# Substitutions in a minibinder against a bacterial GGDEF domain-containing protein

The target was a bacterial GGDEF domain-containing protein: MEEAMKMDLYRYQRYGVPFSISVFYSDSSEVVDVIDRFTRTTDTVVKLDTHVFCVIYGNTGYEEAFKASENILYDMKNEHPHAKVSAGMTSVTTSDIPKDMLQRALHNLGHAIKNDESSVEDDGVIDYLVQNMFNYVN

The starting binder was: MIKELIEALEEKMEEVEELLDKAFDMEENAESGSEEAKSIDKMIKALIAEYVKLARALAEAEKEEKQ

A model of the two together, with the target as the first chain:
């Protein structure tokens, strides 16, 4: 998992090339099994569990990564209308490390799971993230 | 009470996050491709799965509290 992000983190630290990640959860294993149909050839997909996968968006900033995550979510819903898809997204920041990015994405995913509808949650949206960051930092 | 369940789930999720942090540290120190690294990777995946299970339980508990 962290190995897959190390090259992107190196490019960010050395050349300022941004990257982002999303962790997706779906109650449908059918959606997870066909994830390659919904991602771009330049995306890296890491399967974490039967129902959980991570997408790494190389050379992709915050706004583009959020749109990419929404596109994946909407495409999955169009193919599997009864499946719920939740995603937590984050983008690389100054002094970041892979474990911190993954944990932020997992925090955001936990928030997305609470929504009744399929959703993408990110770092810049919500009082809940602020509360979780407060508890996290201490 | 439902409030107590919510608090317990939040605490367990924080505990899982702490275990993940330690597991990632263990992975960084392990030799790439070793049996130790493979075992740590399985532990990380299991912790992520547990986090998601707890998040789903928390969502259900919060939904019932609003009723």
């Amino acid at each position: 998992m962290e190995e897959a992000m190390k090259m992107d983190l190196y490019r960010y630290q050395r050349y300022g090339v941004p990257f982002s990640i999303s962790v997706f959860y779906s109650d449908s294993s059918e959606v997870v099994d066909v994830i390659d149909r919904f991602t771009r050839t330049t995306d890296t997909v890491v399967k974490l569990d039967t129902h959980v996968f991570c997408v790494i968006y190389g050379n992709t900033g915050y706004e583009e990564a959020f749109k990419a995550s929404e596109n994946i979510l909407y495409d999955m819903k169009n193919e599997h209308p009864h499946a719920k898809v939740s995603a937590g997204m984050t983008s690389v920041t100054t002094s970041d490390i892979p474990k911190d990015m993954l944990q932020r994405a997992l925090h955001n995913l936990g928030h997305a799971i609470k929504n009744d509808e399929s959703s993408v949650e990110d770092d810049g949206v919500i009082d809940y993230l602020v509360q979780n960051m407060f508890n996290y930092v201490n | 009470m439902i409030k107590e369940l919510i608090e317990a789930l939040e605490e367990k999720m924080e505990e899982v996050e702490e275990l993940l942090d330690k597991a990632f540290d263990m992975e960084e120190n392990a030799e790439s491709g070793s049996e130790e690294a493979k075992s740590i990777d399985k532990m990380i995946k299991a912790l992520i799965a547990e986090y998601v299970k707890l998040a789903r339980a928390l969502a259900e508990a919060e939904k019932e509290e609003k009723q």

All the structures and effects on binding described here came from computational prediction, and none was measured in a laboratory.

## Helix 1 beside target Q103

The first step was E17->P/K45->S, under which predicted affinity for the target went down. On binder helix 1, E17 had hydrogen-bonded to target H107; proline lost that bond but kept a backbone hydrogen bond to target Q103. On helix 2, serine hardly reached target L48, where K45 had rested. Proline also tends to strain helices, but either substitution could have been responsible. The starting design remained the running best.

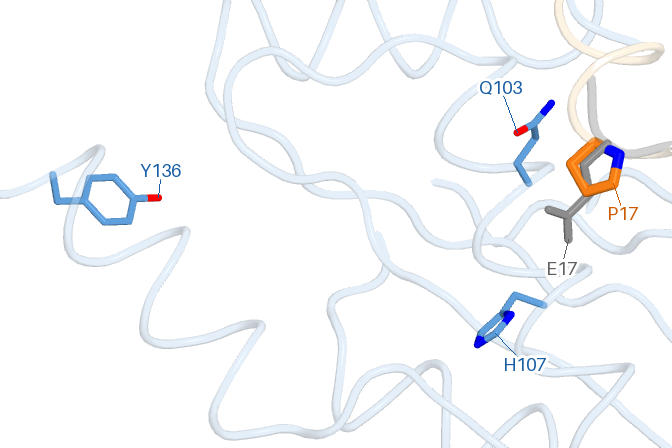
E17->P near target Q103, H107 and Y136, with the old side chain in gray, the new one in orange and target residues in blue. Dashes in these pictures mark polar contacts in a single prediction; only those that persist from model to model count as bonds in the text.

Computed scoring of E17->M/E27->M placed it far above the running best. M17 gave up the bond to target H107, kept the backbone bond, and lay against target Q103 and L106. M27 made no lasting contact, but it removed a negative charge from beside target E2. Both added nonpolar packing and reduced repulsion may have helped, and this step could not separate them. The pair was carried forward.

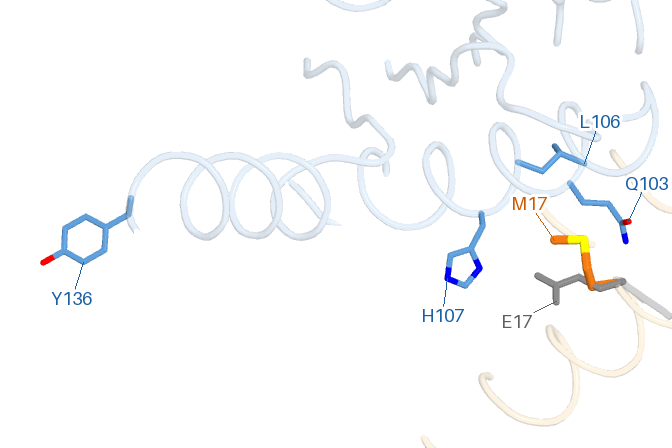
E17->M with target Q103, L106, H107 and Y136.

## Helix 2 across the target's strands

In the A49->H variant, the binder's modelled hold on the target was essentially unchanged. Alanine had only grazed target D49, whereas histidine pressed against it and formed a hydrogen bond. Binder E28 also came near the like charge of target E2. The new bond may have done little more than replace bonds to water, and A49 was retained.

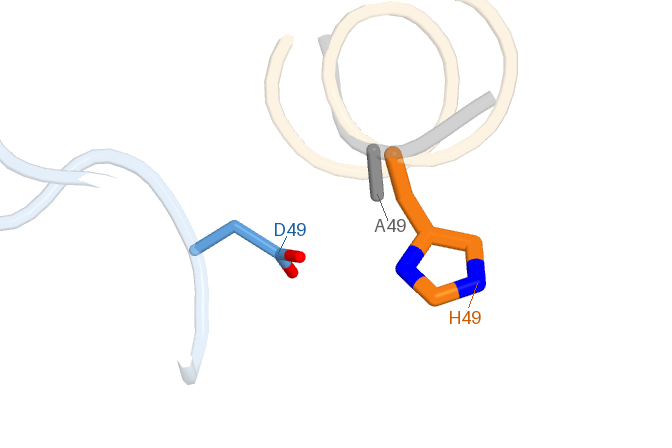
A49->H beside target D49.

Under I48->M, predicted affinity held steady. In the running best, I48 touched target L106, and the longer methionine reached target M1 and L48 as well. A flexible, nonpolar side chain seemed to suit this hydrophobic patch, but the extra contacts brought no clear advantage, so isoleucine stayed.

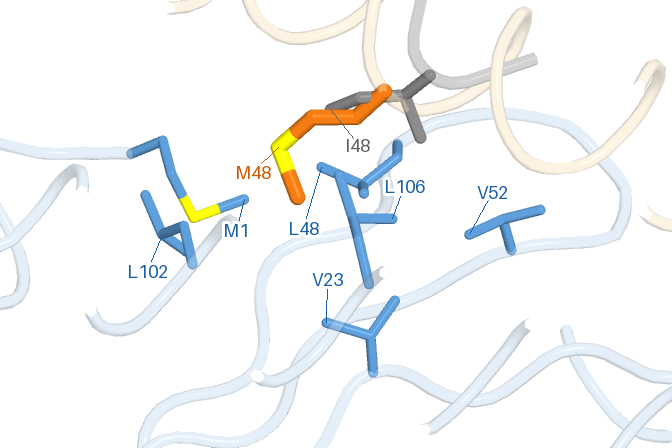
I48->M among target M1, V23, L48, V52, L102 and L106.

Scoring of the K45->Y/L58->Y model placed it below the running best, and it was set aside. Each tyrosine kept its predecessor's partner, target L48 for position 45 and target K114 for position 58. Binder A49 and V52 even gained packing. The contacts did not explain the decline or show which ring was less welcome.

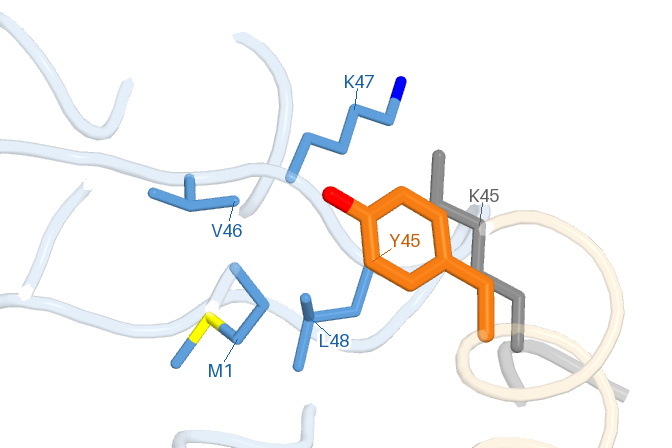
K45->Y with target M1, V46, K47 and L48.

In the V52->W variant, the predicted hold was far weaker. Binder V52 had sat against target Y25, on a strand; with tryptophan there, the binder could no longer be placed reliably on the target. The large indole probably did not fit a space suited to valine, though there was no dependable structure to confirm this. Valine was kept.

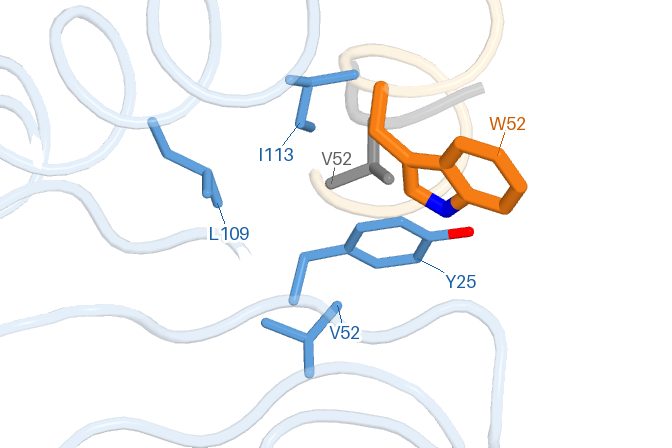
V52->W with target Y25, V52, L109 and I113.

## Around target K114 and K99

Under E62->I, expected affinity stayed about the same, and the substitution was not adopted. Near the end of helix 2, E62 had both leaned on target K114 and formed a salt bridge with it. Isoleucine kept only the packing. Binder R56 lost its hydrogen bond to target Y25, while binder F24 and V52 gained contacts. The salt bridge appeared dispensable, at least while packing against the lysine remained.

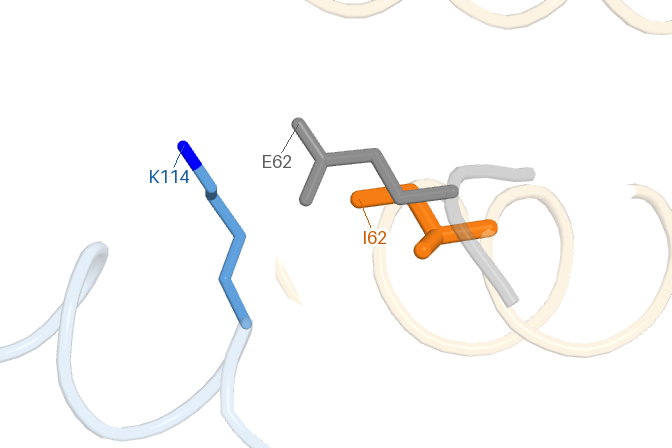
E62->I beside target K114.

Computed scoring put D21->F/E62->M far below the running best, so both substitutions were dropped. On helix 1, phenylalanine touched target K99 and Q103 but could not replace the salt bridge from D21 to K99. M62 made only glancing contact with target K114, and binder M17 lost its backbone bond to target Q103. Since the previous step had removed the charge at 62 without clear cost, position 21 was the likelier cause, although the pair did not isolate it.

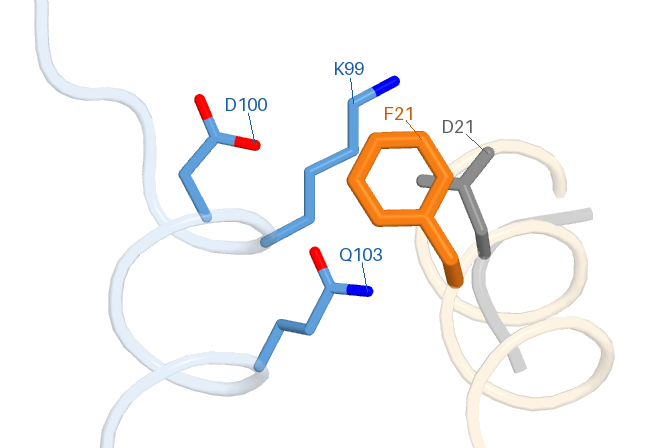
D21->F with target K99, D100 and Q103.

In the R56->S/A59->Y variant, the modelled hold was weaker. Serine preserved the hydrogen bond and packing with target Y25 but lacked arginine's reach to target I113. Y59 kept alanine's contacts with target I113 and K114 and added a hydrogen bond to target D116. Elsewhere, binder E62 stopped packing against target K114, and M17 lost its backbone bond. The shorter residue at 56 or the bulkier one at 59 may have shifted the binder, and neither was kept.

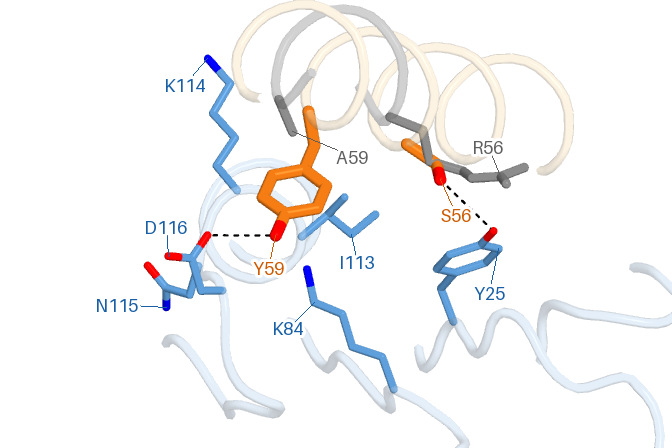
R56->S/A59->Y with target Y25, K84, I113, K114, N115 and D116.

Under K63->R, predicted affinity held level. Lysine and arginine each formed a salt bridge from the end of helix 2 to D116, in a target loop, though arginine also approached the positive charge of target K84. Either basic residue seemed adequate here, and K63 remained.

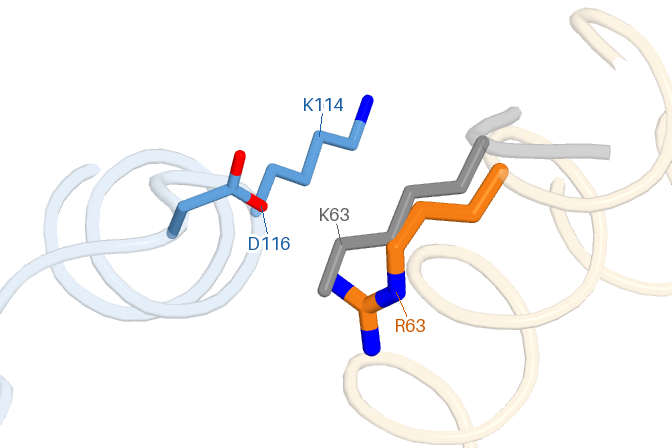
K63->R near target K114 and D116.

Scoring of the D21->T/Y51->Q model placed it far below the running best. Threonine exchanged the salt bridge and packing with target K99 for a hydrogen bond to target Q103. Glutamine still touched target L106, as Y51 had, but offered the leucine a smaller, more polar surface. Binder K45 and L58 also lost their packing. The pair was discarded, with the missing bridge again a suspect and the share of Y51->Q unknown.

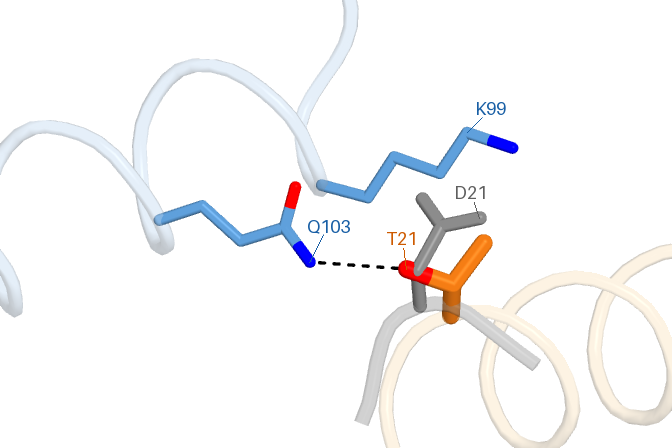
D21->T with target K99 and Q103.

In the D21->W variant, the predicted hold was much weaker, and here position 21 had changed alone. Like phenylalanine, tryptophan lay against target K99 and Q103, while the salt bridge and the backbone bond of binder M17 disappeared. Aspartate thus seemed worth keeping despite the nearby negative charge of target D100. Bulk may have added to the damage, but loss of the bridge was common to all three replacements, including the small threonine. D21 stayed.

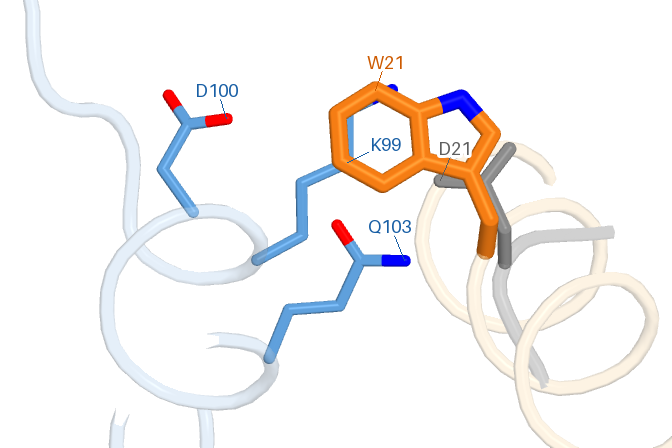
D21->W with target K99, D100 and Q103.

Under D25->Y, computed affinity held steady. One helical turn from D21, binder D25 had formed its own salt bridge to target K99, whereas tyrosine found no consistent partner. Binder I48 and A49 gained some packing, which may have compensated. Even so, two acids bridging to the same lysine appeared to differ greatly in importance. The running best did not change.

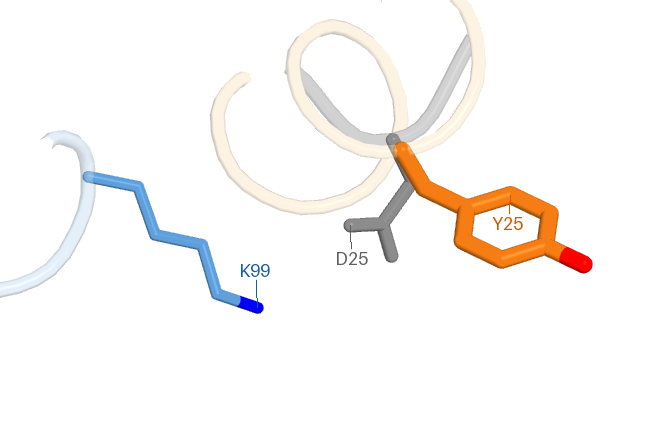
D25->Y beside target K99.

Computed scoring left D25->N level with the running best, which again kept its aspartate. Asparagine, similar in size but neutral, replaced the salt bridge to target K99 with a hydrogen bond. Together with the tyrosine result, this suggested that position 25 did not need a charge while D21 was present.

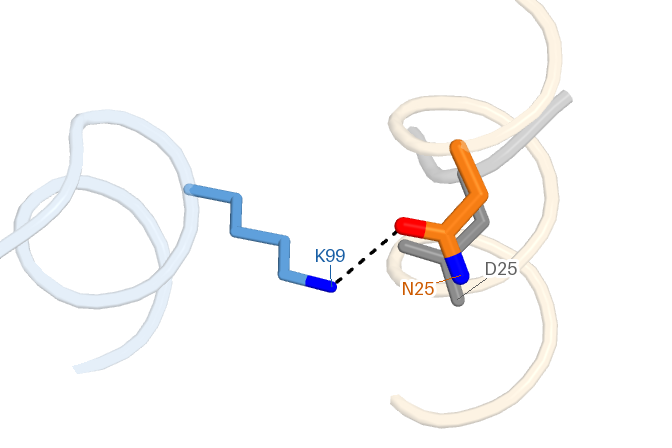
D25->N beside target K99.

## Packing along the target helix from K99 to K114

In the I48->L variant, the expected hold was far weaker, and the substitution was rejected. Binder I48 had rested on target L106, but the leucine variant yielded no trustworthy arrangement of the complex. The two residues share a size and differ in where they branch. Because unbranched methionine had been tolerated, leucine's fork farther from the backbone may have fitted poorly, though no contacts were available to test that idea.

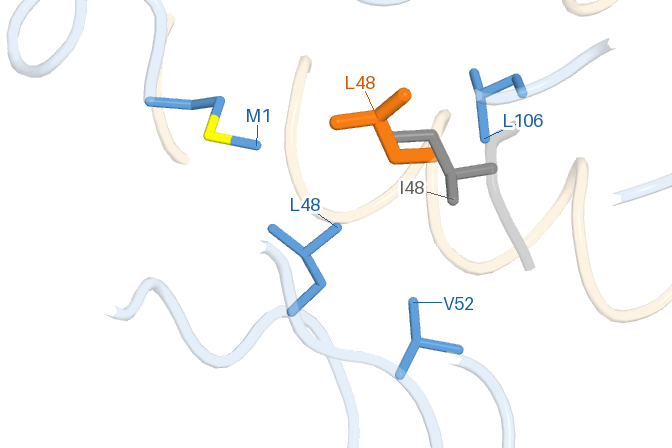
I48->L among target M1, L48, V52 and L106.

Under A59->L, predicted affinity went down. Alanine had nestled against target I113 and K114; leucine touched only K114, and binder E62 lost its packing on that lysine. The same E62 contact had vanished in the variant containing A59->Y, which suggested that larger side chains at 59 crowded this end of the interface. Alanine was retained.

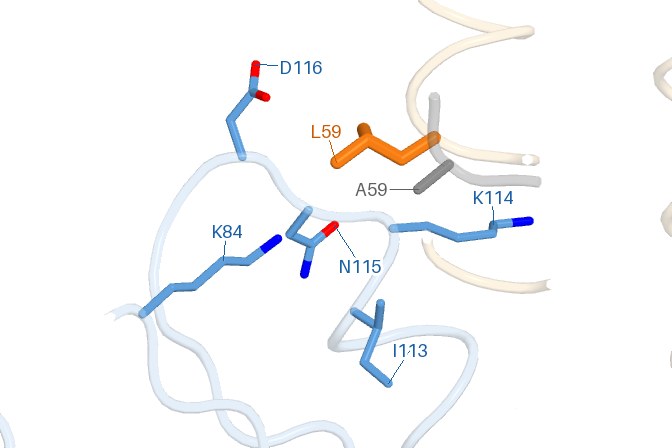
A59->L with target K84, I113, K114, N115 and D116.

Scoring of the M17->H/K63->R model placed it below the running best, and it was not carried forward. Histidine added a hydrogen bond to target Q103 but lost methionine's contact with target L106. R63 again bridged to target D116 while lying near target K84. As K63->R alone had made little difference, histidine was the probable cause, implying that nonpolar reach to L106 mattered more than another polar bond.

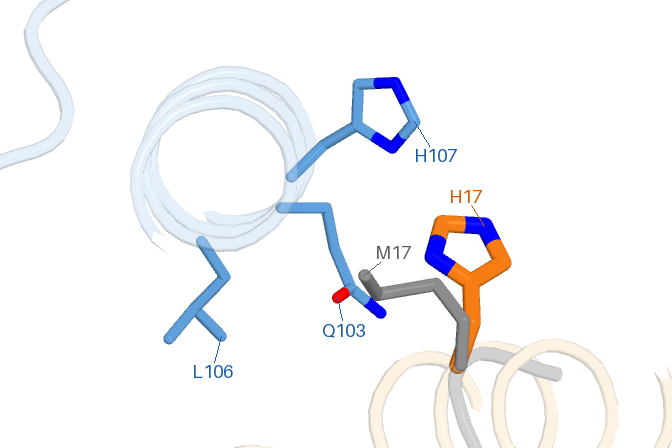
M17->H with target Q103, L106 and H107.

In the F24->M variant, the binder's predicted hold was stronger, and it became the running best. From helix 1, methionine met the same target residues as phenylalanine had: E2, K99 and L102. The gains appeared on helix 2, where binder I48, A49 and V52 picked up target L102, D49 and V52, respectively. A slimmer, more flexible side chain may have let the binder settle better. Similar contacts had arisen in variants that did not improve, however, so they were not a full explanation.

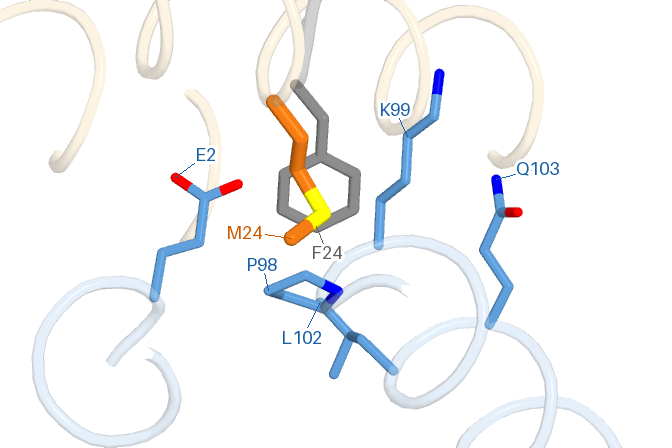
F24->M with target E2, P98, K99, L102 and Q103.

## The interface as a whole

The best design overall carried E17->M/F24->M/E27->M and was predicted, with a confidently modelled interface, to bind far better than the start: MIKELIEALEEKMEEVMELLDKAMDMMENAESGSEEAKSIDKMIKALIAEYVKLARALAEAEKEEKQ

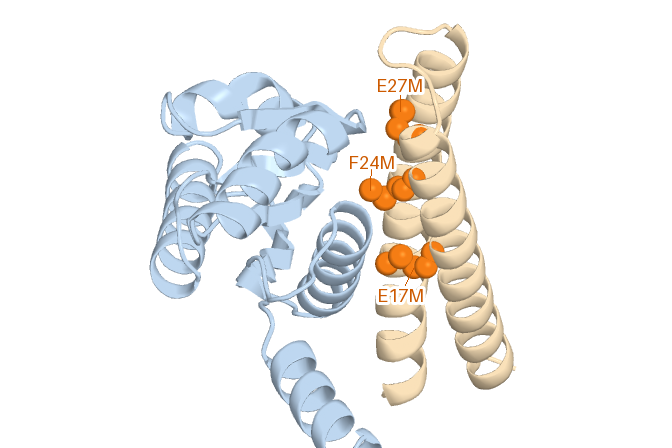
The final complex, with the target in pale blue, the binder in pale orange and the side chains of E17->M/F24->M/E27->M as orange spheres.

On binder helix 1, the predictions favored an aspartate at 21, paired with target K99 and flanked by flexible nonpolar side chains. These were methionine at 17, against target Q103 and L106, and methionine at 24, against target E2, K99 and L102. A neutral residue at 27, near target E2, belonged to the favored design, although it was never tested apart from M17.

On binder helix 2, they favored a close fit: isoleucine or methionine at 48 against target L106, a compact valine at 52 against target Y25, and a small alanine at 59 against target I113 and K114. Binder K45, Y51, R56 and L58 were reasonable to keep, but each was replaced only as part of a pair. Binder positions 25, 49, 62 and 63 accepted the single substitutions tried, without benefit.

The changes to avoid in the binder, by these predictions, were removing the acid at 21, placing leucine at 48, adding bulk at 52 or 59, and probably putting proline or histidine at 17.